# Nanobody design review: a DUF6389 family protein

The target is a DUF6389 family protein from Nocardioidaceae.

Target sequence: MDRDAYLPALRRILDTRAADVTARLRRVAEVAAGPDAARVQGIVVDVFPDQDGEGTFDVWARFEGPDLFVLNKPIDDVRHLFGVVHTEDGLEPAVPEPDGGGTGFDPAEAIVEVVTAWIEEIWVSVGSTVPLEVVHSGD

Starting nanobody: QLQLVESGGGLVQAGGSMRLSCAASGTISRLTMGWHRQAPGKQRELVAKIPGRIAEYDDSVKGRFTISRDNTKNTVYLQMNSLKVEDTAVYYCAARGGESTEFDYWGQGTQVTVSS

The two are predicted to dock like this:
Amino acid sequence: MDRDAYLPALRRILDTRAADVTARLRRVAEVAAGPDAARVQGIVVDVFPDQDGEGTFDVWARFEGPDLFVLNKPIDDVRHLFGVVHTEDGLEPAVPEPDGGGTGFDPAEAIVEVVTAWIEEIWVSVGSTVPLEVVHSGD
Amino acid sequence: QLQLVESGGGLVQAGGSMRLSCAASGTISRLTMGWHRQAPGKQRELVAKIPGRIAEYDDSVKGRFTISRDNTKNTVYLQMNSLKVEDTAVYYCAARGGESTEFDYWGQGTQVTVSS
């Protein structure tokens, strides 16, 4: 699948999980406004594409601030936003598989691009004033 | 059920280094992985966790311990440097699912003994 087909196909799968991810990010926003609000300096959403180019990735939320071990504890149960794993039946969820290395695009860059736009749109709908940044977190 | 098996424990002199490994029987990429320890007569305590790939540490080990993971090998590591006698404990690998508030999967533990 070339890049022009890959990006919208990935976005369609992400959109099927948007309600769940919105609920998780609302919970993150609520915690950020809670008792530790003065220590929350911002929210980071890390995108971890796999290194083998097979189209798997994970998306995780965290706070920035002092003492991350304590600061992030209240969101531990909602901070994994989205993940793709290999199963015996293929990828779960069934995100598009990029073509082999002859396609002229980097699957990791494409994943980060689509996920970034997706998370940013969700964050607008959450309506929090806490800054959020989506980052490509490599090895 | 996910199974976790620790290895690499043993006897080390104070100031020394040791690396623990944890082999998982299945996919760990979506799990928070962690290391707990239980010293004689004390409650088990979480010392390091790695939700995704960004590590978080208890103050007692920050700067001395490094947790890391290799999701392609379903393996988690704990590099322990500048070991102290008070680091003597049974070390447990543990995993938590994305919707769980508690670590649900536990290894059997590996003994680390730091001699003065």

All structures and binding changes here come from computed predictions of each variant's interface, not from measurements.

## CDR1, CDR2 and CDR3 at the target surface

In trial 1, the binder with S29Y/R53E is a weaker predicted hit than the starting design, which remains the reference. In CDR1, Ser29 grazes target Asp58, Trp60 and Val85, whereas tyrosine rests against that aspartate. In CDR2, position 53 stays against target Phe48 but reverses its charge. Glutamate may suit this acidic target poorly, though neither swap is tested alone.

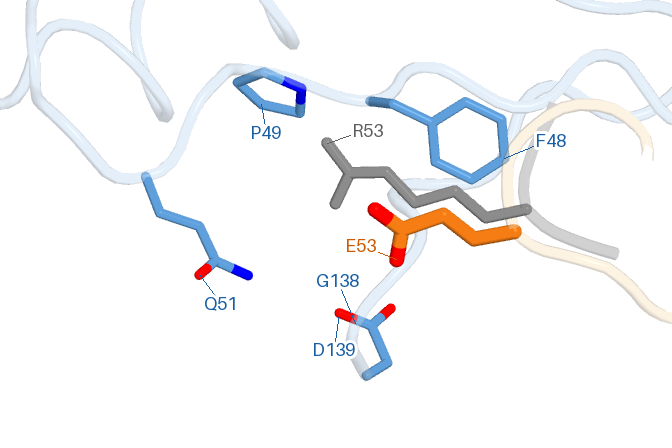
R53E near target Phe48 and Asp139, with the old side chain gray, the new one orange and target residues blue. The close-ups each come from a single predicted structure, whose polar contacts are dashed; only those that persist from model to model count as bonds in the text.

The call for trial 2, T101S, is that predicted binding is flat. Thr101 in CDR3 lies against target Asp77, while serine, a methyl group smaller, hardly reaches it. That packing appears to contribute little, and the reference keeps threonine.

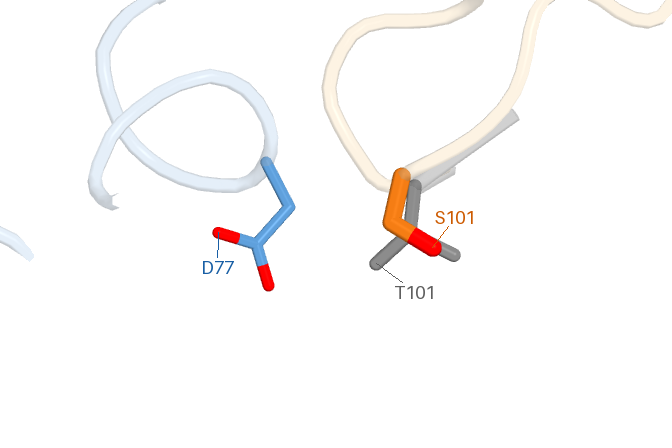
T101S beside target Asp77.

With G52P/G98L in trial 3, the binder's hold is expected to loosen sharply. Binder Gly52 skims target Phe48 and Trp60, and Gly98 in CDR3 skims target Arg24, Asp76, Asp77, Val78 and His80. The variant cannot be placed reliably. Proline may restrict a backbone shape that CDR2 needs, but its effect cannot be separated from leucine's.

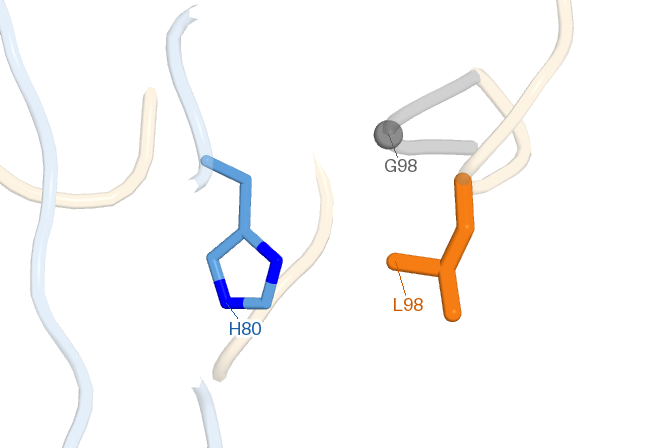
G98L near target His80, with the variant laid onto the reference pose.

The predicted effect of E99L, trial 4, is that binding gets much weaker. Glu99 in CDR3 forms a salt bridge with target Arg24, whereas leucine only brushes target Arg24 and Asp77. Binder Asp58 also loses its packing against target Phe69. This lone swap suggests that the charge pair matters and that a hydrophobic side chain cannot stand in for it.

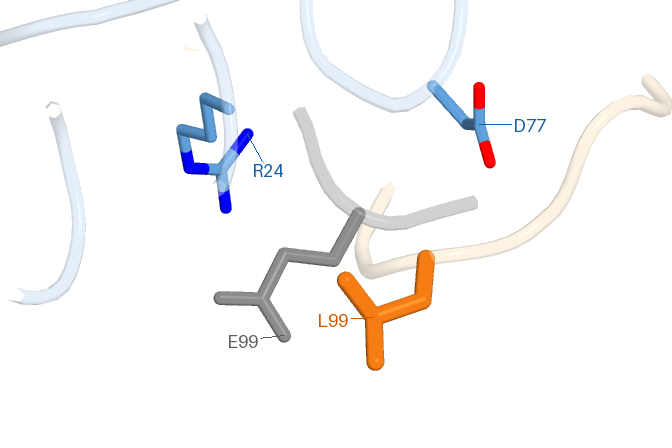
E99L beside target Arg24 and Asp77.

For the S29R/E56T variant in trial 5, the modelled interface binds far worse, with no dependable placement on the target. Binder Ser29 has only glancing contacts to lose. Glu56 in CDR2, however, lies against target Leu68, Phe69 and Asn72, hydrogen-bonds to that asparagine and pairs with target Arg79. Short, neutral threonine cannot form that salt bridge, a plausible cost, although the new arginine may contribute.

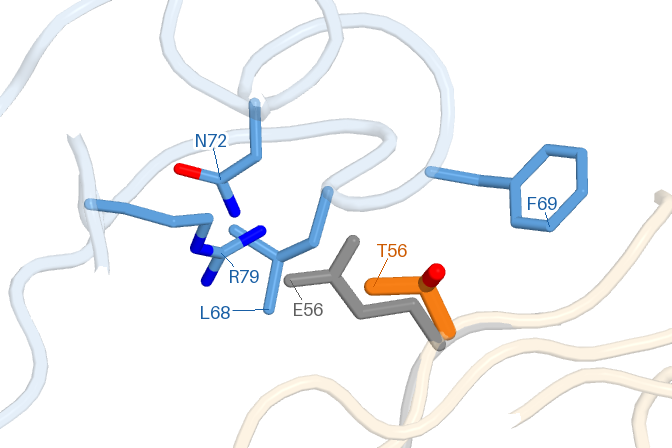
E56T among target Leu68, Phe69, Asn72 and Arg79, with the variant laid onto the reference pose.

The takeaway for trial 6, G52V, is that predicted binding deteriorates severely. Binder Gly52 sits at the edge of target Phe48 and Trp60, and the valine variant yields no trustworthy complex. Branching so close to the backbone may distort CDR2, but there are no new contacts to confirm this.

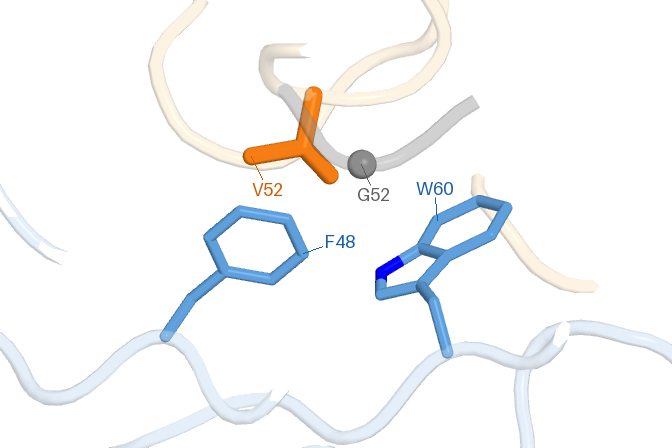
G52V near target Phe48 and Trp60.

In trial 7, the binder with K49R is a weaker predicted hit than the reference. At this CDR2 position, both lysine and arginine lean on target Phe69, pair with target Asp76 and sit near the like charge of target Arg79. The contacts do not explain the decline.

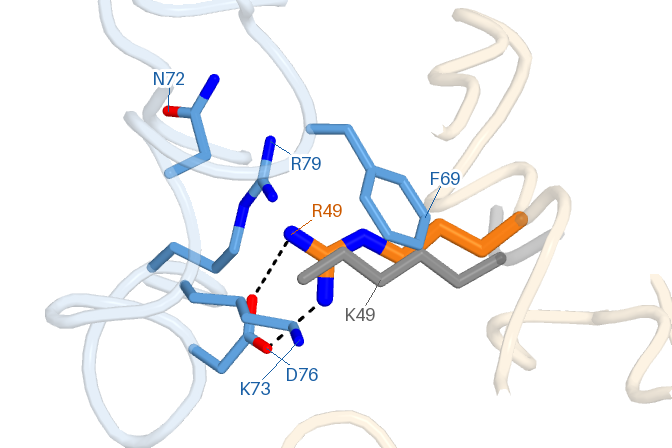
K49R among target Phe69, Asp76 and Arg79.

## CDR3 and the target stretch from Asp77 to His80

For S100G in trial 8, the computed call is flat binding. Serine and glycine alike make only faint contact with target Asp77, so the side chain at binder position 100 seems to matter little. The swap is not carried forward.

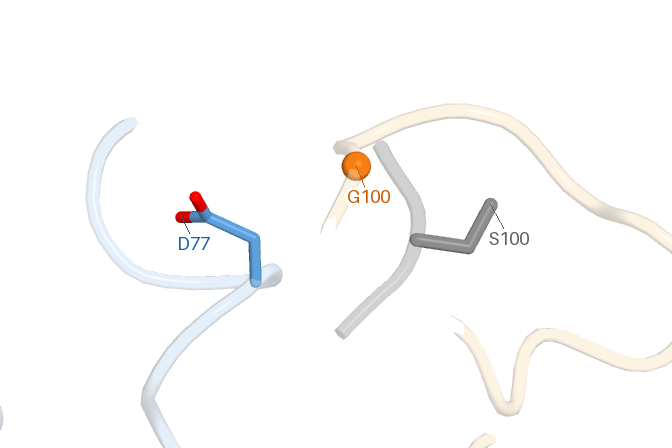
S100G beside target Asp77.

Provided G98F is present, as in trial 9, the binder's hold is predicted to tighten, and this variant becomes the reference. Where glycine made only glancing contacts, binder Phe98 settles against target Trp60 and His80, probably covering aromatic surface that was underused. Binder Arg30 trades its packing against target His80 for a salt bridge with target Asp58. Binder Ile54 gains contact with target Phe48, while binder Glu56 stops packing against target Leu68 and Phe69.

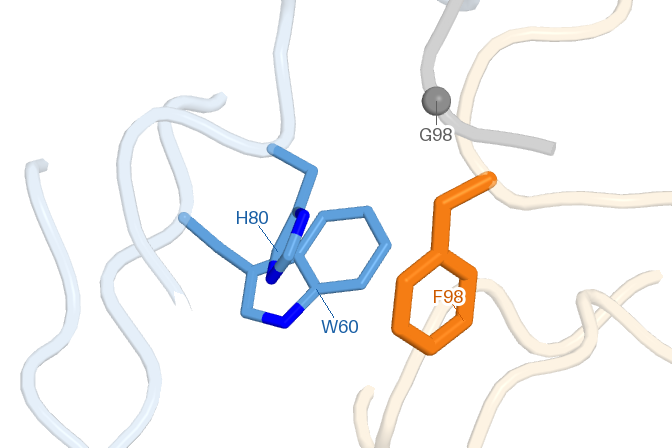
G98F beside target Trp60 and His80.

## The loops around target Phe48, Asp58 and Trp60

The expected effect of R30Y/Y57F, trial 10, is that binding gets much weaker than in the new reference. Binder Arg30 pairs with target Asp58 and rests on target Val85, whereas tyrosine merely grazes target Trp60, His80 and Val85. Binder position 57 skims target Phe69 with either ring. Elsewhere, binder Phe98 loses its packing against target Trp60, while binder Arg96 gains packing against target Asp76. The contacts point toward position 30 as the larger cost, without isolating it.

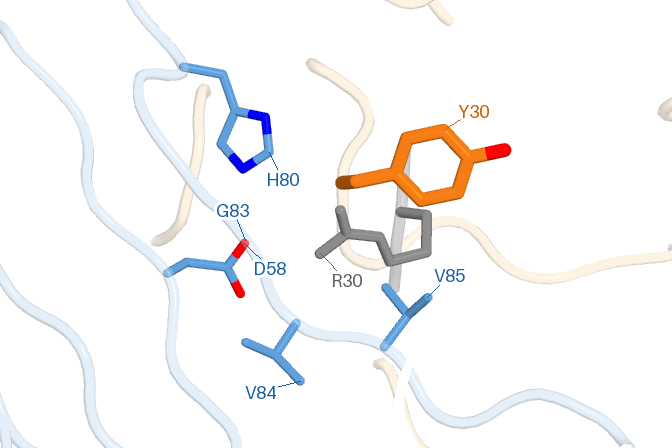
R30Y near target Asp58, His80 and Val85.

For R53L/F98Y in trial 11, the interface is predicted to bind worse. Leucine at binder position 53 still meets target Phe48 but gives up the salt bridge that arginine makes with target Asp139 in this reference. Binder Tyr98 keeps the ring contacts with target Trp60 and His80, and binder Arg96 gains packing against target Asp76. Either the lost charge or the added hydroxyl could be responsible.

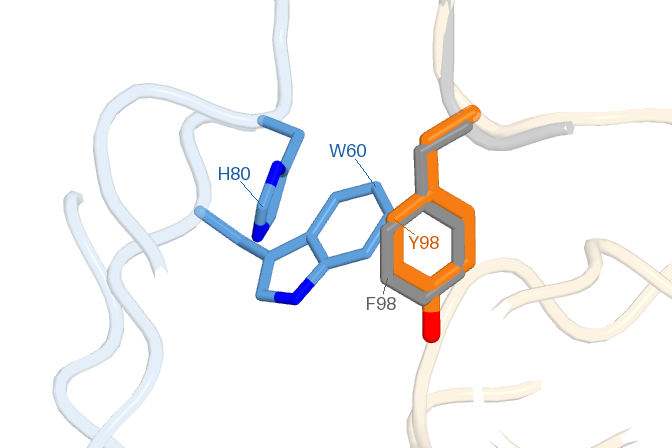
F98Y beside target Trp60 and His80.

The takeaway for R30G/G52Y, trial 12, is a steep fall in predicted binding. Glycine removes the binder side chain that reaches target Asp58 and Val85, while tyrosine adds a ring where binder Gly52 only brushed target Trp60. No reliable bound arrangement emerges. The result fits a need for binder Arg30 and leaves open what Tyr52 would do alone.

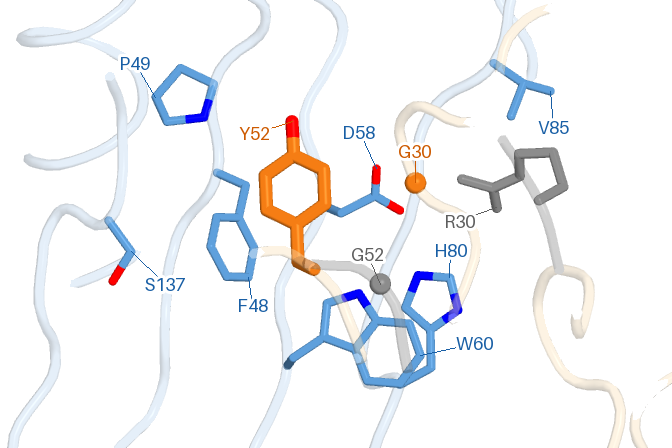
R30G/G52Y near target Phe48, Asp58, Trp60 and Val85.

In trial 13, the binder with R53Y/E99L is a far weaker predicted hit than the reference, and its position on the target is uncertain. The swaps remove the charges that pair with target Asp139 and Arg24, and whether Tyr53 still meets target Phe48 is unknown. E99L alone was already very costly, so this says little about the tyrosine.

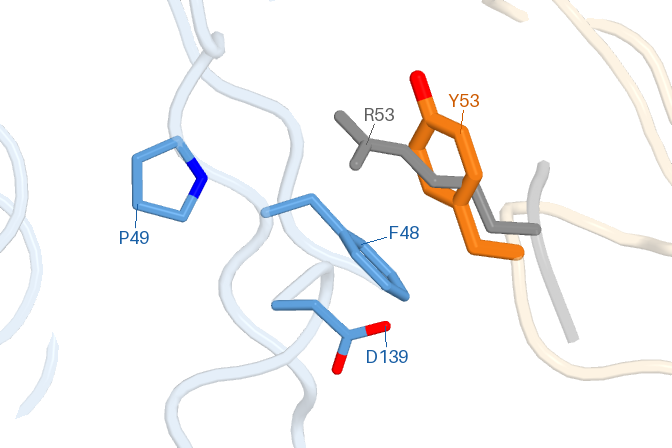
R53Y near target Phe48, Pro49 and Asp139.

The call for trial 14, G52W/R96K, is that predicted binding is up, and both swaps enter the reference. Binder Trp52 spreads across target Phe48, Asp58 and Trp60, where glycine scarcely made contact. Binder Lys96 only grazes target Asp76, losing arginine's salt bridge, and binder Glu56 regains its packing against target Phe69. The broad indole ring is the likelier source of the gain, though no variant isolates it. Unlike valine or proline, tryptophan may add surface without crowding or locking the backbone.

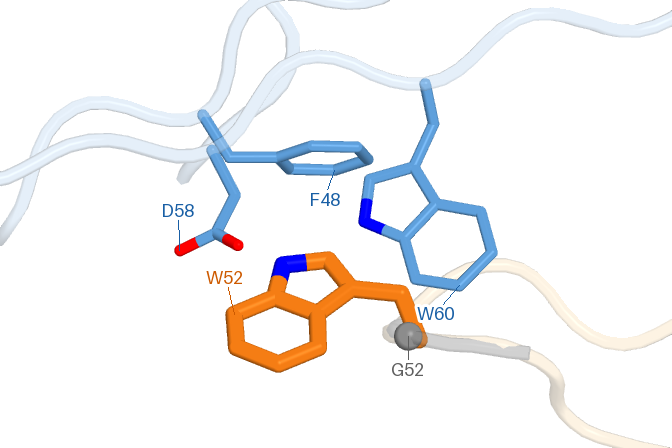
G52W beside target Phe48, Asp58 and Trp60.

With W52P/F98W in trial 15, the binder's hold is expected to loosen greatly, and no credible complex is modelled. Proline removes the binder ring lying on target Phe48, Asp58 and Trp60, and tryptophan may be too large for the place Phe98 occupies against target Trp60 and His80. Either swap could account for the loss, and neither is kept.

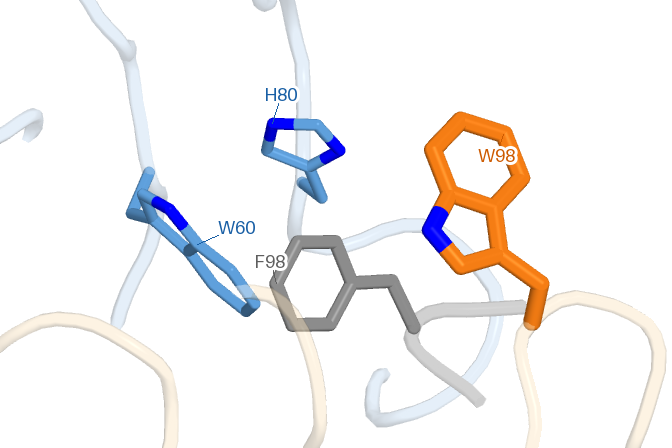
F98W near target Trp60 and His80, with the variant laid onto the reference pose.

## The whole interface

The best design is that of trial 14. It carries G52W/R96K/G98F, has a confidently modelled interface and is predicted to bind far better than the start.

Final nanobody: QLQLVESGGGLVQAGGSMRLSCAASGTISRLTMGWHRQAPGKQRELVAKIPWRIAEYDDSVKGRFTISRDNTKNTVYLQMNSLKVEDTAVYYCAAKGFESTEFDYWGQGTQVTVSS

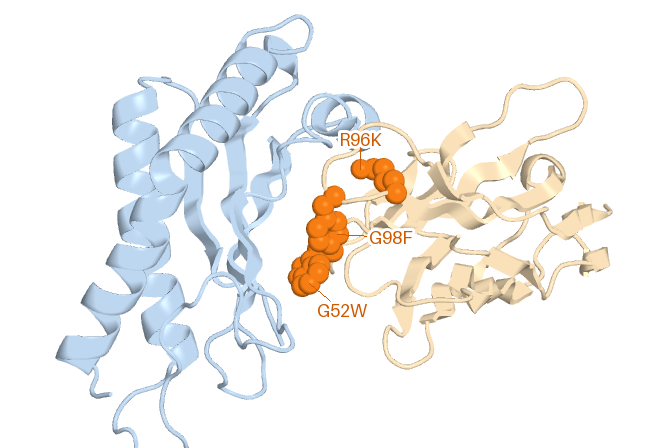
The final complex, with the target pale blue, the binder pale orange and the side chains of G52W/R96K/G98F as orange spheres.

The predictions favor aromatic side chains around target Trp60: phenylalanine at binder position 98, which also meets target His80, and tryptophan at 52, which also meets target Phe48 and Asp58. Binder Pro51, Arg53 and Ile54 complete this patch, while binder Leu46, Lys49, Glu56 and Asp58 gather around target Phe69.

Around that packing, they favor complementary charges. Binder Arg30, Lys49, Glu56 and Glu99 pair with target Asp58, Asp76, Arg79 and Arg24, respectively. Single swaps support keeping Glu99 and Lys49, whereas the case for Arg30, Glu56 and Arg53 rests on paired swaps. In the final model, target Lys73 also takes a salt bridge from binder Glu102 and a backbone hydrogen bond from binder Thr101, neither directly tested.

The predictions argue against valine at binder position 52, leucine at 99 and arginine at 49. Proline at 52 and rings larger than phenylalanine at 98 also look unfavorable, though they appear only alongside other swaps. Trimming Ser100 to glycine or Thr101 to serine is tolerated but brings no predicted gain.